Single mutations in a nanobody designed against a bacterial cupin domain

The starting design is a nanobody (VHH) that is modelled against a largely loop-built surface of a bacterial cupin type-2 domain-containing protein. The structures described here and the effect of every mutation are computed predictions, not measurements.

Target sequence: MEVKNIETELKNAPIDKGASIKIAKLTGDDALSIFAAEVAPHSRLNPHYHTSGIETYQVYRGTGLMRIGRPDGETAVWTDELHVKTGDCFSIPEGSVHQIVNESDAPLMVIFSCPAAHLGNDRFFVKD

Starting nanobody sequence: QVQLQESGGGLVQPGGSLRLSCAASGSIDEFSQFGWYRQPPGKQREWVATINNNGRTLYADSVKGRFAISRDNAKNTVYLQMNDLKPEDTAVYYCNAQSWFYESWGQGTQVTVSS

Modelled complex:
Amino acid sequence: MEVKNIETELKNAPIDKGASIKIAKLTGDDALSIFAAEVAPHSRLNPHYHTSGIETYQVYRGTGLMRIGRPDGETAVWTDELHVKTGDCFSIPEGSVHQIVNESDAPLMVIFSCPAAHLGNDRFFVKD
Amino acid sequence: QVQLQESGGGLVQPGGSLRLSCAASGSIDEFSQFGWYRQPPGKQREWVATINNNGRTLYADSVKGRFAISRDNAKNTVYLQMNDLKPEDTAVYYCNAQSWFYESWGQGTQVTVSS
Repeated sequence: MEVKNIETELKNAPIDKGASIKIAKLTGDDALSIFAAEVAPHSRLNPHYHTSGIETYQVYRGTGLMRIGRPDGETAVWTDELHVKTGDCFSIPEGSVHQIVNESDAPLMVIFSCPAAHLGNDRFFVKD
Repeated sequence: QVQLQESGGGLVQPGGSLRLSCAASGSIDEFSQFGWYRQPPGKQREWVATINNNGRTLYADSVKGRFAISRDNAKNTVYLQMNDLKPEDTAVYYCNAQSWFYESWGQGTQVTVSS
């Protein structure tokens, strides 16, 4: 069984060109996997959803905004915004569009759990 | 940045078939999702079909059973096979690519379905 450290894995994760996020798989299997993500200051991911399975979040460090909605064809209908900080935990129900946003001047680090397919076969981007 | 170039549009009779191609180049990543959209004359652009990075597909109700989206990752090319074409399918067809951090559009290819 391999032990991985959150900060070590994020430090070593490749940074995406033109984007300001690092994502590292920490542990788990197909049914339940745990990932870390680091969102750079003033950065956001494109919104997306999954058809099956819950996605849980723990804010490891920093502050952020999680936008939540539902898909409507190719776009999102936004229904909620969660203002989150270090230590906060929350869930994204299956089928919900979500987008993590870092409007702060410091990195936002989160731990999230989901079926492995959420980073693979079961992910659909939508337009903001 | 990702560049997209559509081809394969043209004039076709009702009931006919066309295959659109979309060549993708640039900073494509393993998470990239592709889609086809269309803009009928005088109307807003509407979604047609999506294929995610692992080949799962979704279709608008108006094209289900007639259109098929596919991708060839070795060629970085996305296709839209359009069968049983109707005058209502007349539009400029646009290829779209999205990933975690980018969205890109092609310039469009005209499809005209008329007798």

Residues are numbered sequentially along each chain, without an antibody numbering scheme. The nanobody's CDR3 runs alongside target N46, forming hydrogen bonds to it through the backbone of S99, W100 and Y102. The side chain of W100 lies against target L45, H48, R123 and F125, while that of F101 meets target D16, I21 and L45. CDR2 covers the target loop from G120 to F124, and Q33 of CDR1 rests on target F124 and F125. Framework residues Y37 and W47 reach target E74, and target K127 sits among the nanobody's Y37, W105 and E103, forming a salt bridge with the last of these.

Each candidate carries one mutation and is compared with the parent, meaning the best design up to that point.

1. Y102->H is predicted to bind worse than the parent. In CDR3, Y102 forms a hydrogen bond to target N46 through its backbone, whereas histidine only grazes that residue. Histidine has the same backbone groups as tyrosine, so the loss is probably indirect: the larger ring may help to hold this stretch of the loop where the bond can form. The starting design remains the parent.

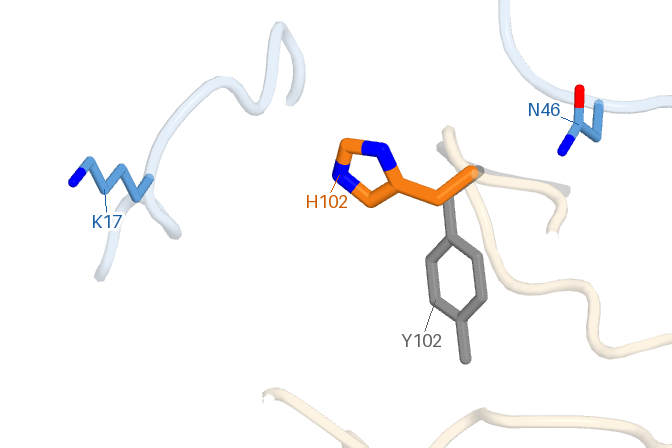
Y102->H near target K17 and N46, with the old side chain in gray, the new one in orange and the target's residues in blue. Each close-up shows one of several predicted models, with close polar atoms joined by dashes; the text follows the consensus of the predictions, so the two can differ.

2. For Y102->P, predicted binding is weaker. The backbone hydrogen bond from position 102 to target N46 is again lost, and proline makes only glancing contact with target G18 and N46. Nanobody F101 gains a backbone bond to N46 and E103 lies more closely against target K127, but N53 in CDR2 loses its bond to target R123. Proline restricts the backbone and has no amide hydrogen, although the histidine result suggests that removing tyrosine is itself enough to disturb the loop. Tyrosine is retained.

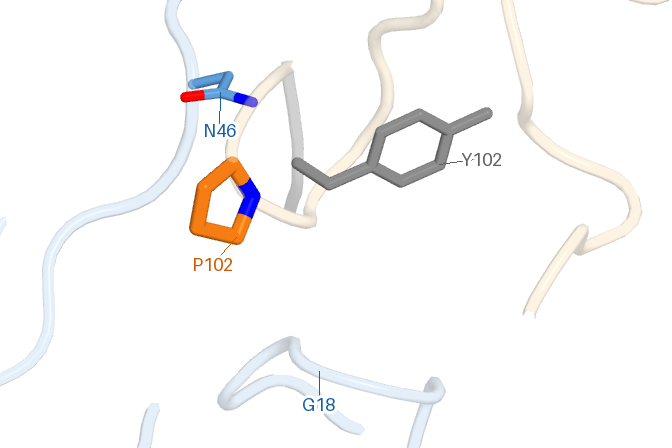
Position 102 with the Y102->P mutation, beside target G18 and N46.

3. W100->L is predicted to be severely damaging. In the parent, this CDR3 tryptophan lies against target L45, H48, R123 and F125 and pairs its backbone with that of N46. The leucine candidate cannot be placed reliably on the target, so its contacts are unknown. Leucine is hydrophobic but much smaller, and it probably cannot span a site whose aliphatic, aromatic and charged side chains are all well suited to a broad indole ring. The mutation is discarded.

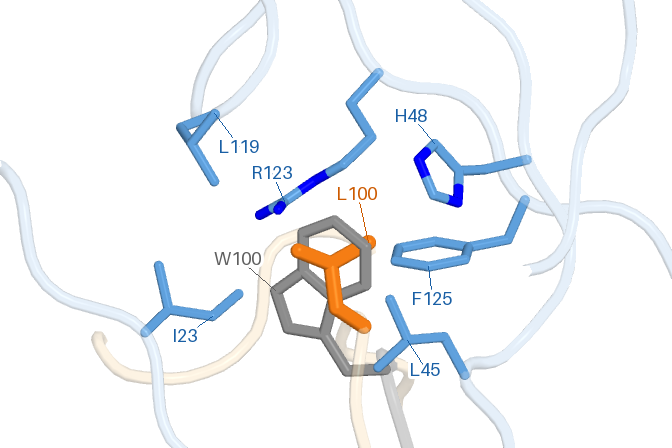
W100->L among target I23, L45, H48, L119, R123 and F125.

4. The predicted effect of E103->D is positive. Aspartate keeps the salt bridge from this CDR3 position to target K127 and adds close contact with the lysine. Nearby, nanobody Q98 now touches K127 and forms a hydrogen bond to it, and W100 gains a further backbone bond to target N46. Since the charge is unchanged, the advantage probably comes from length: a side chain shorter by one methylene is less flexible and may draw the lysine nearer to the loop. This candidate becomes the parent.

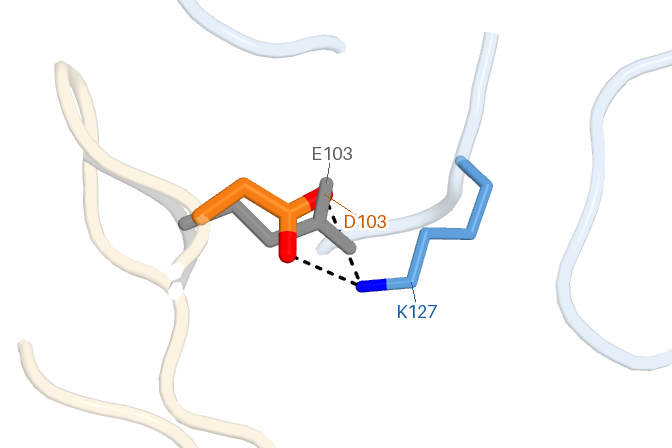
The E103->D mutation and target K127.

5. With L58->Y, predicted binding is far weaker. The parent's L58, in CDR2, makes a hydrophobic contact with target F124, a ring that nanobody Q33, N52 and R56 also surround. An aromatic partner might seem to suit phenylalanine, but the tyrosine candidate yields no dependable model of the complex. Crowding by the longer, rigid side chain is a plausible cause, though there are no reliable contacts to confirm it. Leucine stays.

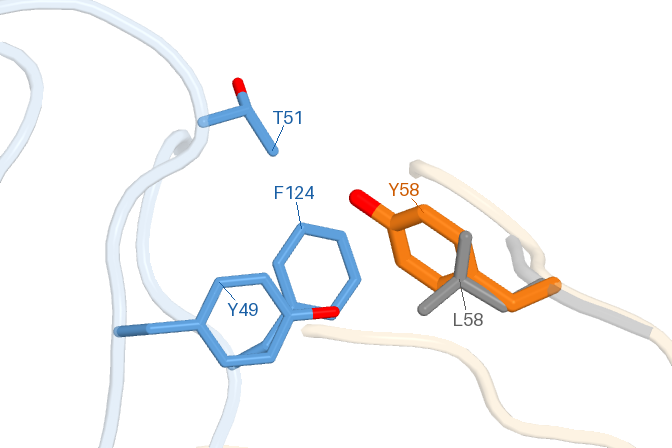
L58->Y, with the candidate laid onto the parent's pose, near target Y49, T51 and F124.

6. S99->P is predicted to bind much worse. S99 directly precedes W100 in CDR3 and uses its backbone to form a hydrogen bond with target N46. With proline here, the nanobody's position on the target becomes uncertain. The proline ring removes the amide hydrogen and limits backbone rotation, either of which could upset the segment that runs along N46 and presents the tryptophan. The parent is unchanged.

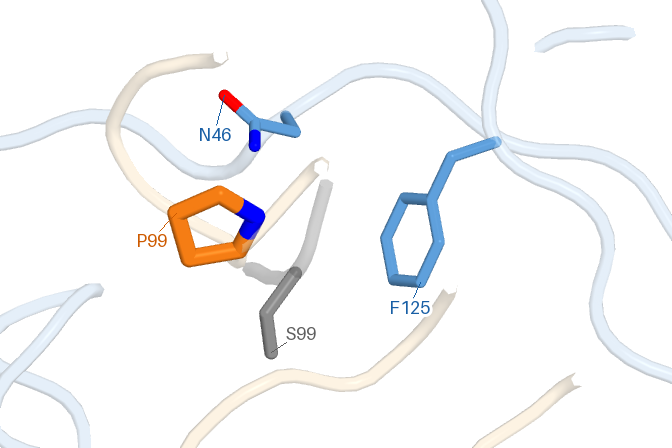
S99->P shown with target N46 and F125.

7. Q98->M is predicted to be advantageous. The parent's glutamine, in CDR3, touches target F125 and K127 and forms hydrogen bonds to K127 and the backbone of V126. Methionine gives up those bonds but lies against a wider surface, made up of target N46, F125, V126 and K127. The additional bond from nanobody W100 to N46 also disappears. A flexible, nonpolar side chain apparently fits between the phenylalanine ring and the aliphatic part of the lysine well enough to outweigh these losses. The new parent carries E103->D/Q98->M.

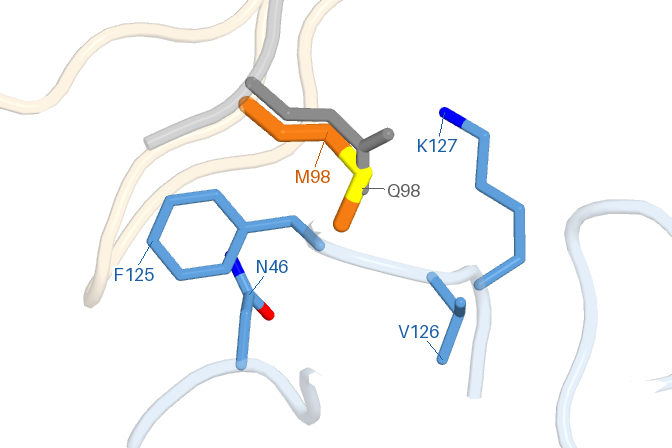
Q98->M alongside target N46, F125, V126 and K127.

8. The predicted effect of R56->G is negative. R56 in CDR2 forms a salt bridge with target D122, donates a hydrogen bond to the backbone of N121 and rests against F124, while glycine merely brushes N121 and F124. The changes spread across the interface. Nanobody R45 gains a salt bridge to target E74, T50 reaches F124 and N52 bonds to the backbone of G120. However, nanobody W47 leaves E74, and N96 and D103 lose their polar links to target K127. The pattern suggests that the arginine both complements the acidic D122 and steadies the orientation of the whole nanobody. It is kept.

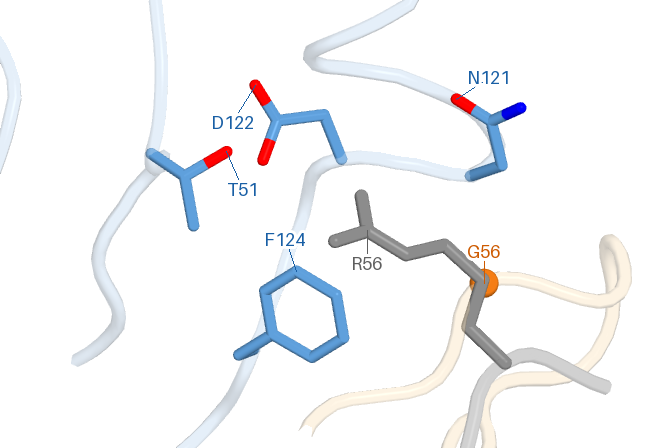
R56->G and the neighbouring target residues T51, N121, D122 and F124.

9. W100->D has a strongly negative predicted effect. Aspartate preserves the backbone pairing with target N46, still touches L45 and F125, and forms a salt bridge with R123, but it loses the contacts that tryptophan makes with I23 and H48 in this parent. Nanobody F101 and Y102 pick up contacts with target A19 and G18, respectively, while N52 loses its bond to the backbone of R123 and M98 withdraws from V126. A new charge pair evidently does not make up for the missing ring. Taken with the leucine candidate, this points to a need for a large, flat side chain, and W100 is retained.

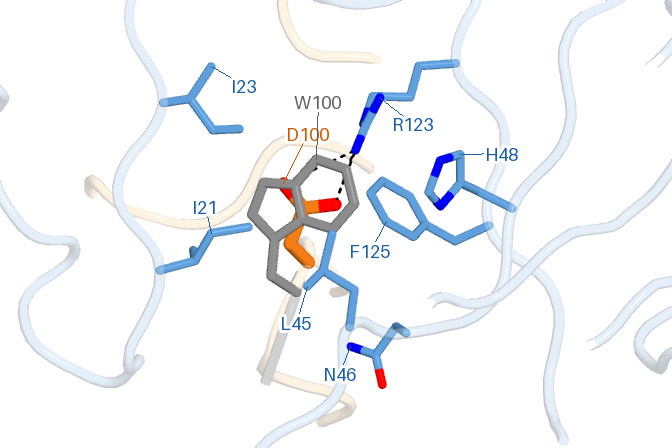
W100->D surrounded by target I21, I23, L45, N46, H48, R123 and F125.

10. Predicted binding is weaker for D29->E. This CDR1 aspartate is close to the like-charged target D16 in the starting design, but has no persistent contact with the target in the current parent. The longer glutamate just reaches D16. Bringing the negative charges closer may be unfavorable, although so faint a contact is only a tentative explanation. The mutation is not carried forward.

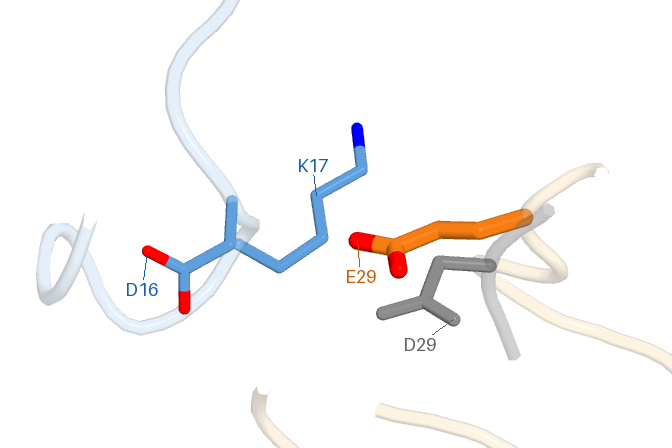
D29->E in relation to target D16 and K17.

11. S99->Q is predicted to be damaging. Glutamine keeps the backbone hydrogen bond to target N46, and nanobody W100 even regains its additional bond to that residue, so the contacts do not account for the result. With both glutamine and proline faring worse than serine, the position may favor a small residue that leaves the CDR3 backbone unconstrained. Serine remains in the parent.

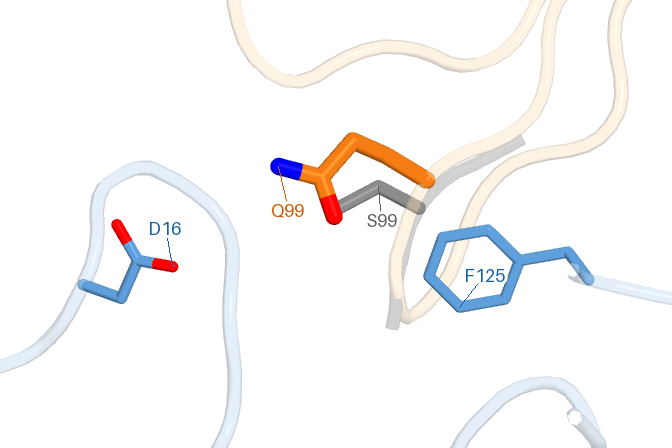
The S99->Q mutation near target D16 and F125.

12. N54->G is predicted to bind better. The asparagine, in CDR2, lies against target N121, and glycine retains only a trace of that contact. Its neighbour in the nanobody, N53, gains a hydrogen bond to the backbone of target G120. Glycine permits backbone angles that are difficult for other residues, and removing the side chain may let the CDR2 turn settle closer to the target loop. This candidate, E103->D/Q98->M/N54->G, becomes the parent.

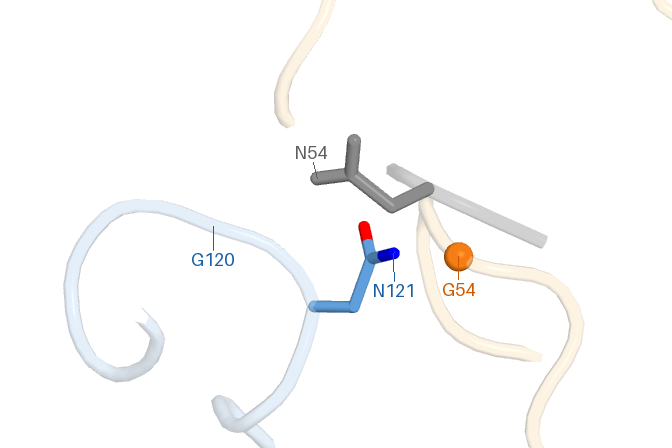
N54->G next to target G120 and N121.

13. E30->D is predicted to be tolerated, with essentially no change in binding. Neither glutamate nor aspartate makes lasting contact with the target from this CDR1 position. The same shortening that helps at position 103 has no charged partner to act on here, and the parent keeps E30.

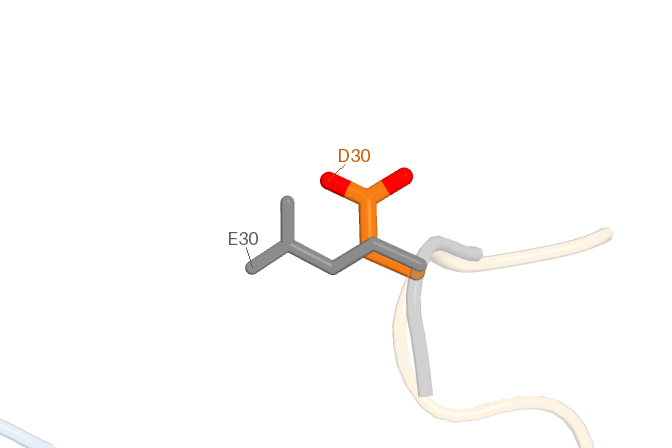
E30->D, with no target residue close enough to be drawn.

14. The predicted effect of S32->A is neutral. Although it adjoins Q33 in CDR1, residue 32 stays clear of the target as either serine or alanine. The hydroxyl group therefore seems to contribute little to the interface, and the mutation is not adopted.

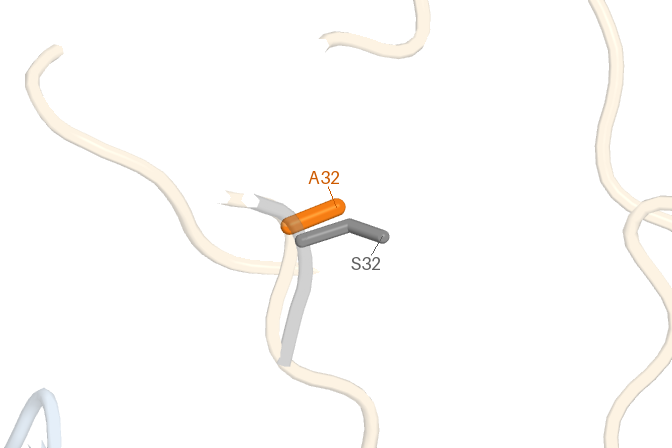
S32->A, which has no target residue near enough to show.

15. F31->L leaves predicted binding about the same. The parent's F31, in CDR1, rests against target R123, whereas leucine only skims R123 and F125. Nanobody W100 gains a contact with target I21. Either the phenylalanine contact is of little value or the small adjustment around the tryptophan offsets its loss. The parent stays as it is.

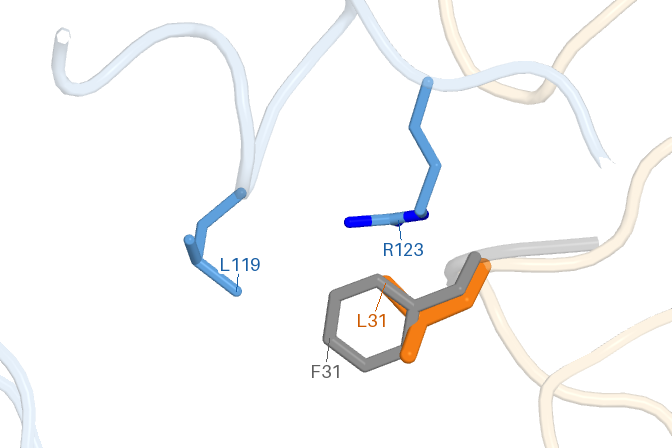
F31->L close to target L119 and R123.

The best design overall is E103->D/Q98->M/N54->G, which is predicted to bind far better than the starting design and whose interface is modelled with confidence.

Final nanobody sequence: QVQLQESGGGLVQPGGSLRLSCAASGSIDEFSQFGWYRQPPGKQREWVATINNGGRTLYADSVKGRFAISRDNAKNTVYLQMNDLKPEDTAVYYCNAMSWFYDSWGQGTQVTVSS

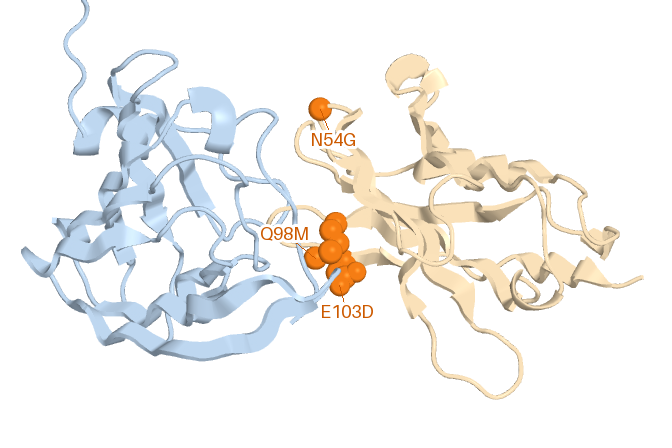
The final complex, with the target in pale blue, the nanobody in pale orange and the side chains that differ from the starting design as orange spheres.

The predictions favor a binder that places a large aromatic side chain, here W100, against target I23, L45, H48, R123 and F125, and that runs its backbone along target N46. Serine at nanobody position 99 and tyrosine at 102 suit this arrangement better than the alternatives tried. Beside it, a flexible nonpolar residue at 98 is favored for the surface from target F125 to K127, together with a short acidic residue at 103 to pair with K127. In CDR2, the preferred residues are arginine at 56 for target D122, a compact hydrophobic leucine at 58 for F124, and glycine at 54 where the turn meets G120 and N121. Nanobody Q33, N52, F101 and the framework residues Y37, W47 and W105 also contribute contacts, but are untested, while the conservative mutations at positions 30 to 32 make little difference.

The changes predicted to be most costly are a smaller or charged replacement for W100, proline at 99 and the bulkier tyrosine at 58. The predictions also argue against removing the arginine at 56, replacing Y102 with histidine or proline, enlarging S99 to glutamine, and extending the acidic side chain at 29 toward target D16.